# Minibinder variants against a Natrinema heavy-metal-associated domain

The target is a heavy-metal-associated domain-containing protein from Natrinema.

Target sequence: MDEYTIEVPAMTCEGCEIVITGAVSVLSGVGKVDADAANGRVTIYGDPSAEPRVREAIEKAGYDVLE

Starting binder, the initial baseline: SMQADLENAFREMAQFARSLFMKYPYSDETKKEIALSMLSSVSKLLSYHEEYVALGDRAGFLRKIEEVIAENRKTELSVVEKALAAQ

All structures and outcomes here are computed predictions, and none has been tested by experiment.

## F10L/K32E

F10L/K32E ranks worse than the baseline and is dropped. In the baseline, F10 on binder helix 1 rests against target V26, and K32 on helix 2 forms a salt bridge with target E14. The variant cannot be placed reliably on the target. A glutamate facing E14 would turn attraction into repulsion, a plausible cause, but the smaller side chain at position 10 may also contribute.

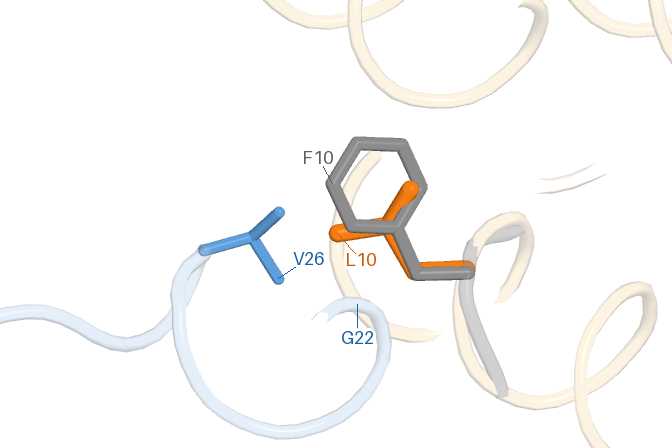
F10L laid onto the baseline pose, with the old side chain gray, the new one orange, and target G22 and V26 blue. Here and below, any dashes link polar atoms that lie close in one sampled model; only those that persist from model to model count as bonds in the text.

## S47D/E76L

S47D/E76L underperforms in silico, so the baseline stays. Neither S47 on binder helix 2 nor E76 on helix 3 keeps a consistent contact with the target, and the variant's binding position is uncertain. The contacts do not explain this result. An indirect effect on the binder's fold is possible.

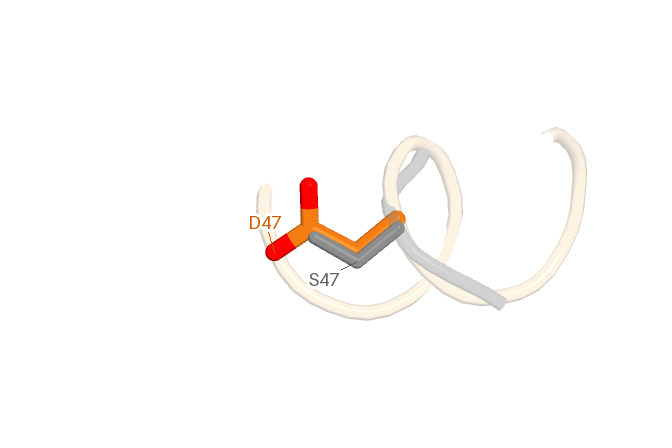
S47D laid onto the baseline pose, with no target residue near enough to draw.

## R11K/F21L

Predicted affinity is lower for R11K/F21L, and neither edit is kept. Both sit on binder helix 1, where R11 lies against target K60 and F21 covers target G15 and V19. No dependable arrangement emerges for the variant. Lysine keeps a positive charge beside K60, and leucine may cover the helix surface at G15 less well than a flat ring, but the two effects cannot be separated.

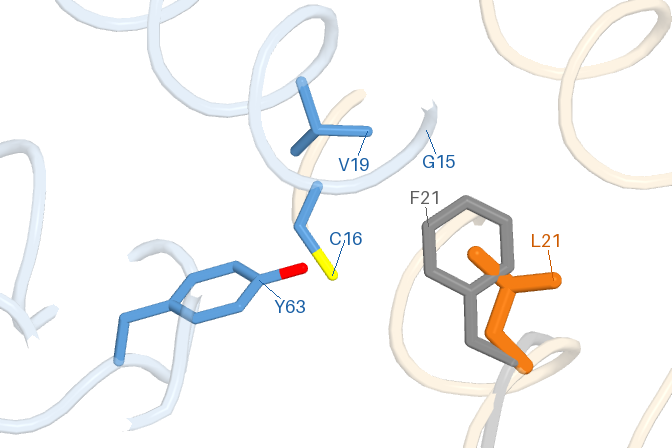
F21L laid onto the baseline pose, near target G15, C16, V19 and Y63.

## D28Y

D28Y ranks worse and is set aside. D28 on binder helix 2 only grazes target C13, and with tyrosine there the complex is no longer modelled with confidence. So faint a contact explains little. The bulky ring may fit poorly at this edge, or the aspartate may help stabilize its own helix.

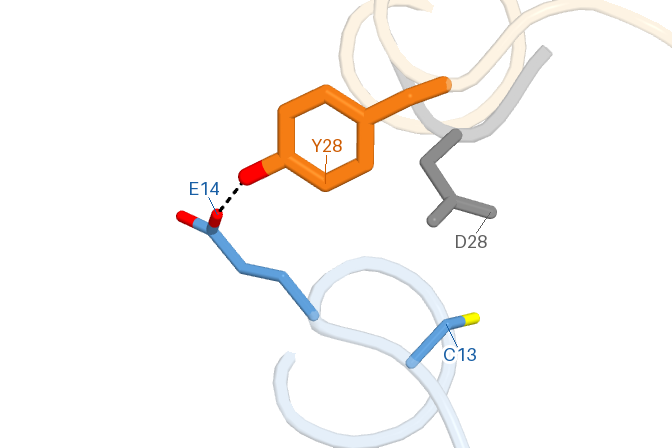
D28Y beside target C13 and E14.

## R11I

R11I outperforms the baseline in silico by a wide margin and replaces it. Arginine at this helix 1 position contacts target K60, whereas isoleucine keeps that contact and also reaches target A57. The likely benefit is that a compact hydrophobic side chain fits against the alanine methyl group and the hydrocarbon stem of the lysine. The edit also removes a positive charge from beside the positively charged K60.

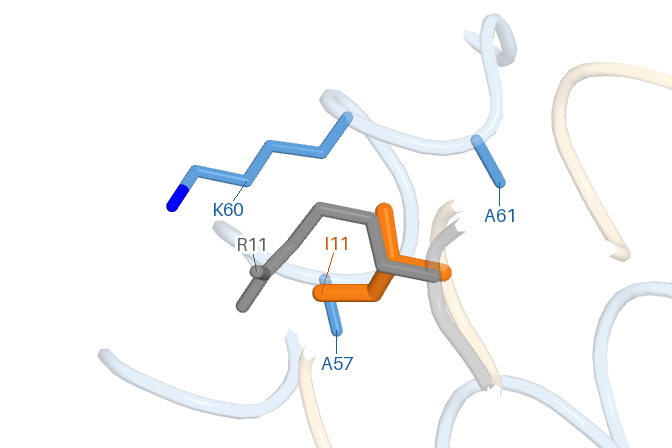
R11I with target A57, K60 and A61.

## E7D/L36F

E7D/L36F ranks far worse than the R11I baseline and is discarded. E7 on binder helix 1 lies along target loop residues V26 and L27, while L36 on helix 2 meets target I18. The variant has no trustworthy placement, so its contacts are unknown. Aspartate may be too short to reach the loop, or phenylalanine too bulky beside I18.

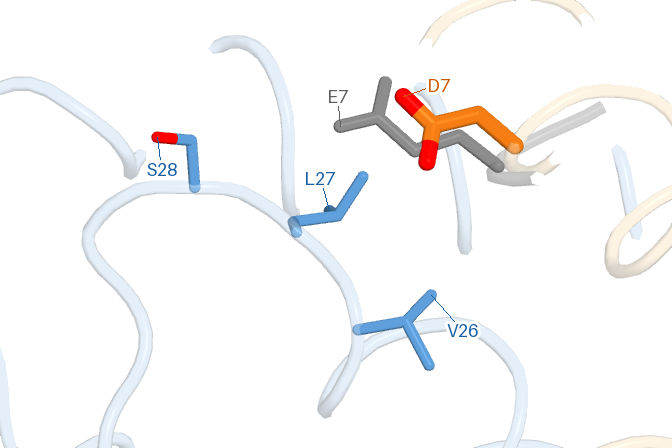
E7D next to target V26, L27 and S28.

## F21Y/K32L

With F21Y/K32L, predicted affinity is much lower, and the baseline is unchanged. Binder F21 sits against target G15, C16 and V19, and binder K32 pairs with target E14. How the variant would dock is unclear. Tyrosine brings a hydroxyl to a largely nonpolar patch, and leucine cannot form the salt bridge, so either edit could account for the loss.

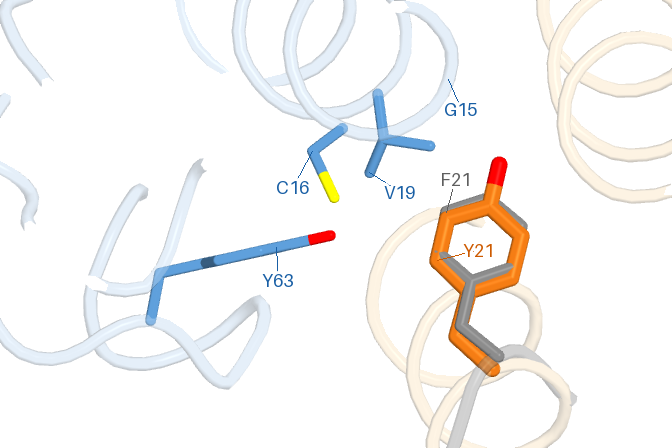
F21Y among target G15, C16, V19 and Y63.

## F10M/R18L

F10M/R18L underperforms heavily in silico and is not kept. Methionine preserves the contact with target V26. Further along binder helix 1, leucine touches target G62 and Y63 but cannot make the hydrogen bond that R18 donates to the G62 backbone. Binder E7 also stops packing against target V26, and binder Q15 against target K60. The loss may reflect a looser fit along this helix, and it cannot be assigned to one edit.

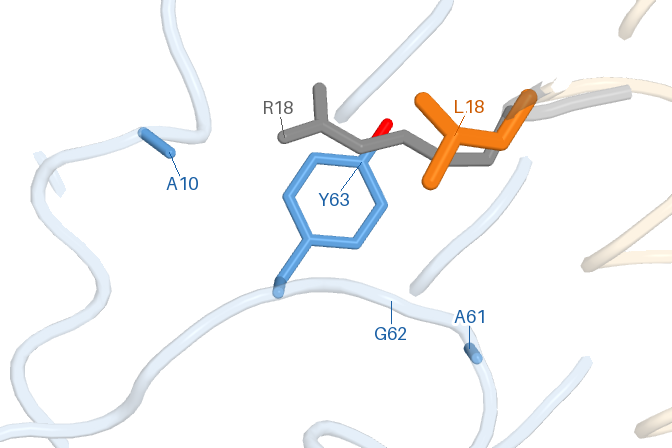
R18L with target A10, A61, G62 and Y63.

## L46Y

L46Y ranks better and joins R11I in the baseline. Leucine at this position on binder helix 2 only brushes target V26, while tyrosine makes a fuller contact with it. The longer aromatic side chain probably closes a gap at the edge of the interface. Binder A14 also comes into contact with target A61, which suggests a small shift in how the binder sits.

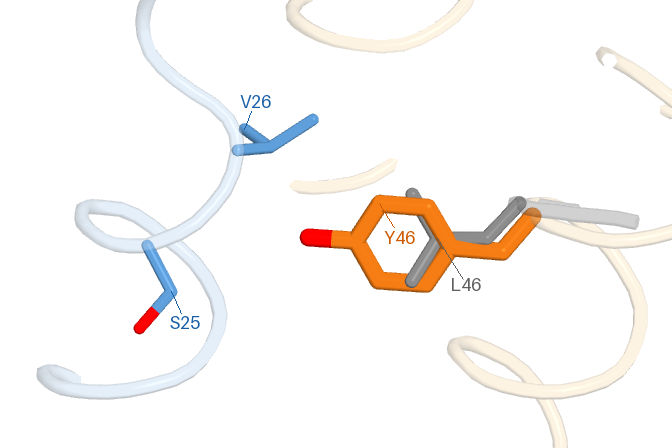
L46Y near target S25 and V26.

## F10V/M38F

Predicted affinity is higher with F10V/M38F, and both edits are carried forward. On binder helix 1, valine keeps the contact with target V26 and adds A23. On helix 2, phenylalanine covers target V19 and G22, as methionine does. Binder L39 gains contact with target I18, while binder E7 and Y46 ease away from target V26 and binder A14 from target A61. Removing one ring and adding another may let the helices settle more snugly, though neither edit is tested alone.

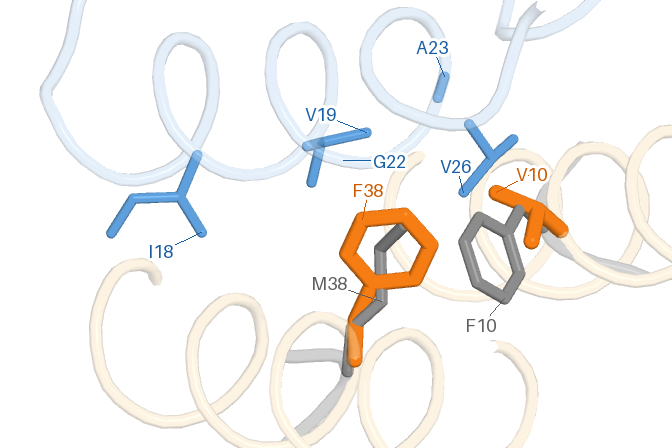
M38F and F10V with target I18, V19, G22, A23 and V26.

## L6Q

L6Q ranks about the same as the baseline, which keeps L6. Both side chains reach target V26 from binder helix 1. Binder E7 and Y46 regain contact with V26, and binder V10 loses target A23. The methylene groups of glutamine seem able to stand in for leucine here.

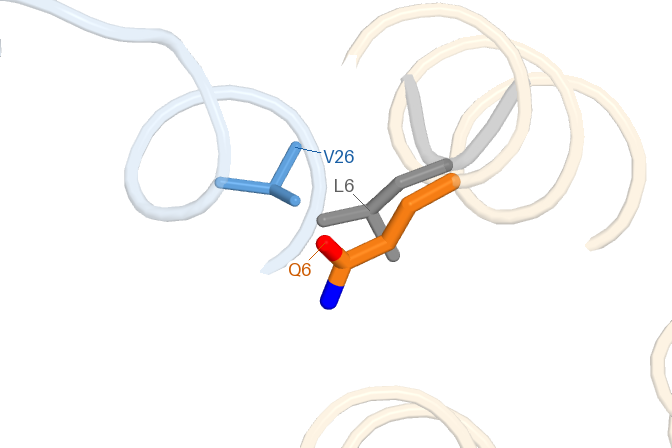
L6Q beside target V26.

## F38K

F38K ranks far worse, so phenylalanine stays. The ring on binder helix 2 lies over target V19 and G22, whereas lysine finds no lasting contact. A renewed contact between binder A14 and target A61 does not compensate. Because glycine has no side chain, G22 leaves a shallow hollow beside V19 that probably suits methionine or phenylalanine but offers no partner for a charge.

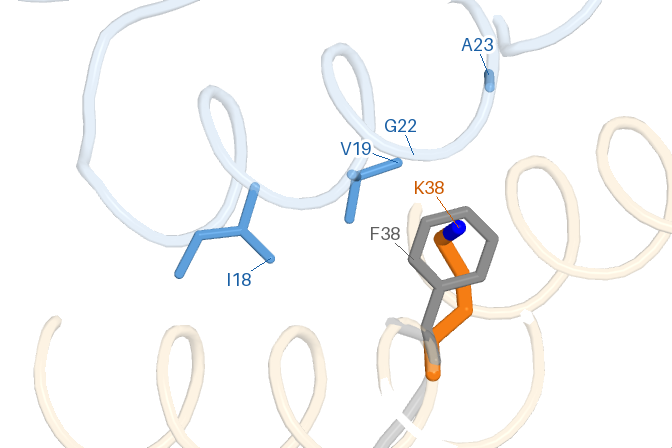
F38K with target I18, V19, G22 and A23.

## R18Y

Predicted affinity is essentially unchanged by R18Y, and the baseline retains arginine. Tyrosine gives up the hydrogen bond to the target G62 backbone and lies against G62 and Y63. Binder E7 gains contact with target V26 and a hydrogen bond to the S28 backbone. Binder Q15 trades its hydrogen bond to target K60 for contact with A61, and binder V10 leaves target A23. These changes appear to cancel, so the arginine's hydrogen bond looks replaceable.

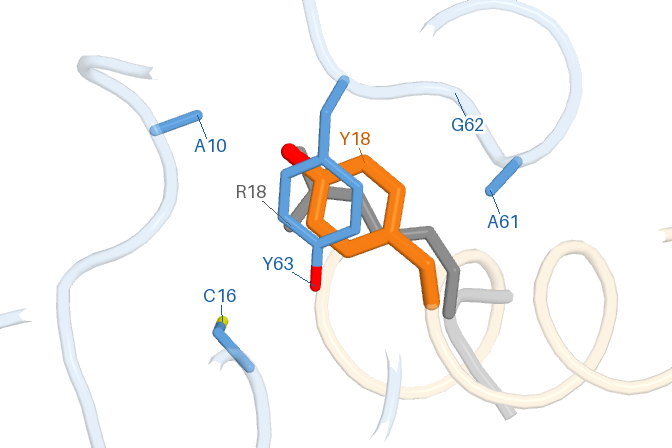
R18Y among target A10, C16, A61, G62 and Y63.

## Q15A

Q15A performs on a par with the baseline in silico and is not adopted. Glutamine on binder helix 1 touches target K60 and hydrogen bonds to its backbone, while alanine contacts target A61 instead. Binder R18 also reaches A61, binder E7 gains target V26 and a hydrogen bond to the S28 backbone, and binder V10 loses target A23. Either the glutamine contributes little or the new contacts offset its removal.

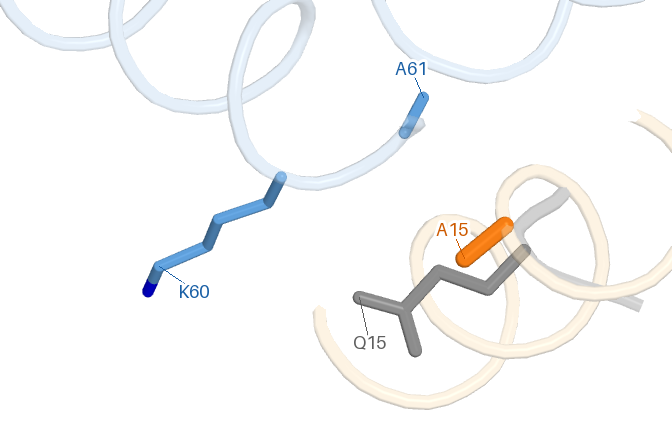
Q15A next to target K60 and A61.

## Y46Q/S47D

Y46Q/S47D ranks roughly level with the baseline, which stands. On binder helix 2, Y46 now only skims target V26, and glutamine makes a fuller contact there without a clear benefit. Position 47 stays out of steady contact as serine or aspartate. This tolerance hints that E76L drives the earlier S47D/E76L loss, although the baseline and the partner edit both differ.

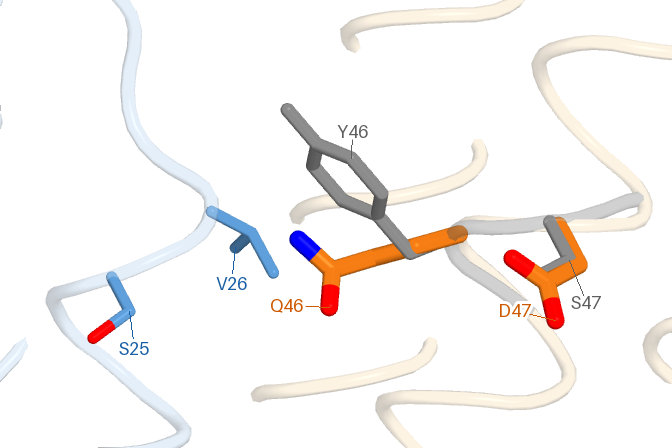
Y46Q and S47D with target S25 and V26.

## I11W

I11W underperforms in silico, and isoleucine is retained. Tryptophan on binder helix 1 still touches target K60 and adds a hydrogen bond to its backbone, but it loses target A57. Binder R18 gains contact with target A61. The compact fit against A57 and K60 together appears to be worth more than the larger ring and its hydrogen bond.

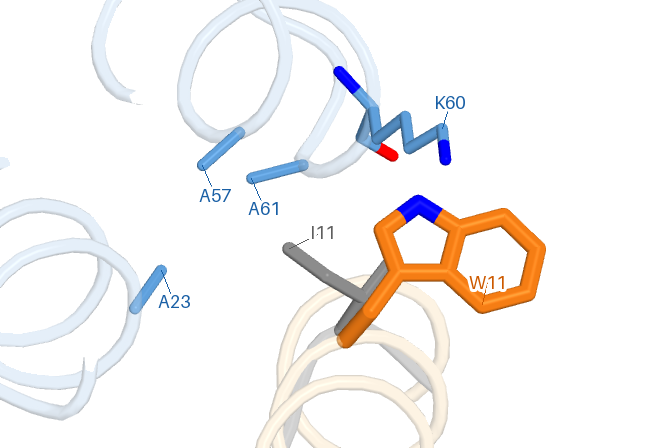
I11W with target A23, A57, K60 and A61.

## K32W

Predicted affinity is far lower for K32W, which is rejected. Tryptophan on binder helix 2 remains against target E14, but the salt bridge is gone. Binder V10 loses target A23 and binder L36 loses target I18, while binder E7, R18 and F38 gain target V26, G62 and I18, respectively. This single edit suggests that E14 needs an opposite charge more than a bulky neighbour, consistent with the paired variants carrying K32E and K32L.

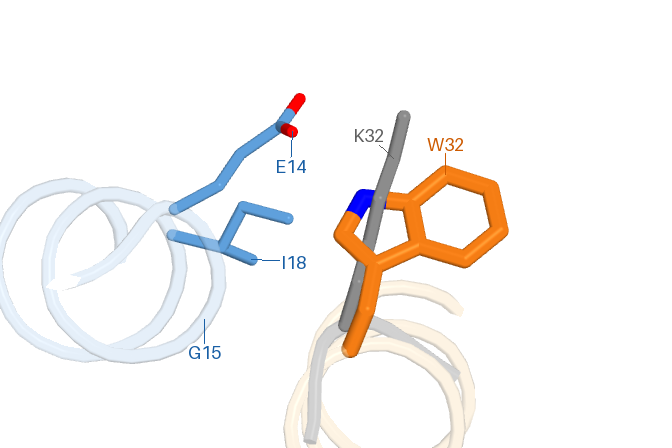
K32W near target E14, G15 and I18.

## F10V/R11I/M38F/L46Y

The best design overall carries F10V/R11I/M38F/L46Y. It ranks far better than the start, and its interface is predicted with confidence.

Final binder: SMQADLENAVIEMAQFARSLFMKYPYSDETKKEIALSFLSSVSKLYSYHEEYVALGDRAGFLRKIEEVIAENRKTELSVVEKALAAQ

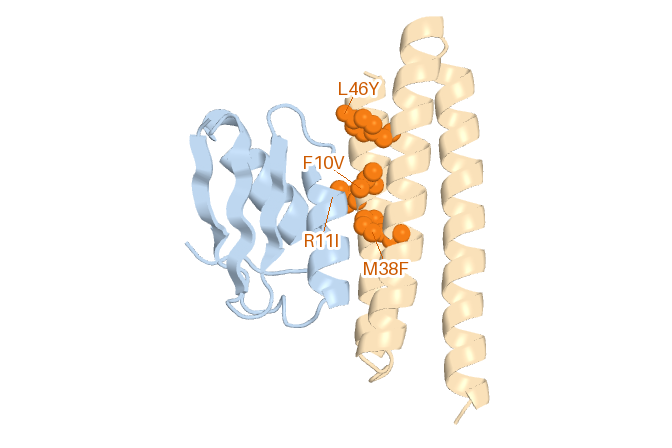
The whole final complex, with the target pale blue, the binder pale orange and the side chains that differ from the start as orange spheres.

## What the predictions favor for this target

The predictions favor a hydrophobic face from binder helices 1 and 2 over the target helix running through G15, I18, V19, G22 and A23. Binder V10, F21, A35, L36, F38 and L39 supply it, and a small branched residue at 10 does well together with a ring at 38. At binder position 11, facing target A57 and K60, compact isoleucine is preferred to both arginine and tryptophan. At position 32, the preference is for a lysine paired with target E14.

The binder's rim is more permissive. Position 18 accepts arginine or tyrosine against target G62 and Y63, position 15 accepts alanine, and position 6 accepts glutamine. Tyrosine at 46 helps when introduced, but appears replaceable once F10V/M38F is present.

The clearest things to avoid in the binder are lysine at 38, arginine or a very bulky ring at 11, and loss of the positive charge at 32. Replacing E7, F21 or L36, or introducing R18L or E76L, also accompanies lower predicted affinity, though only in paired edits. D28Y ranks worse on its own, so even a position with little target contact is not always free to change.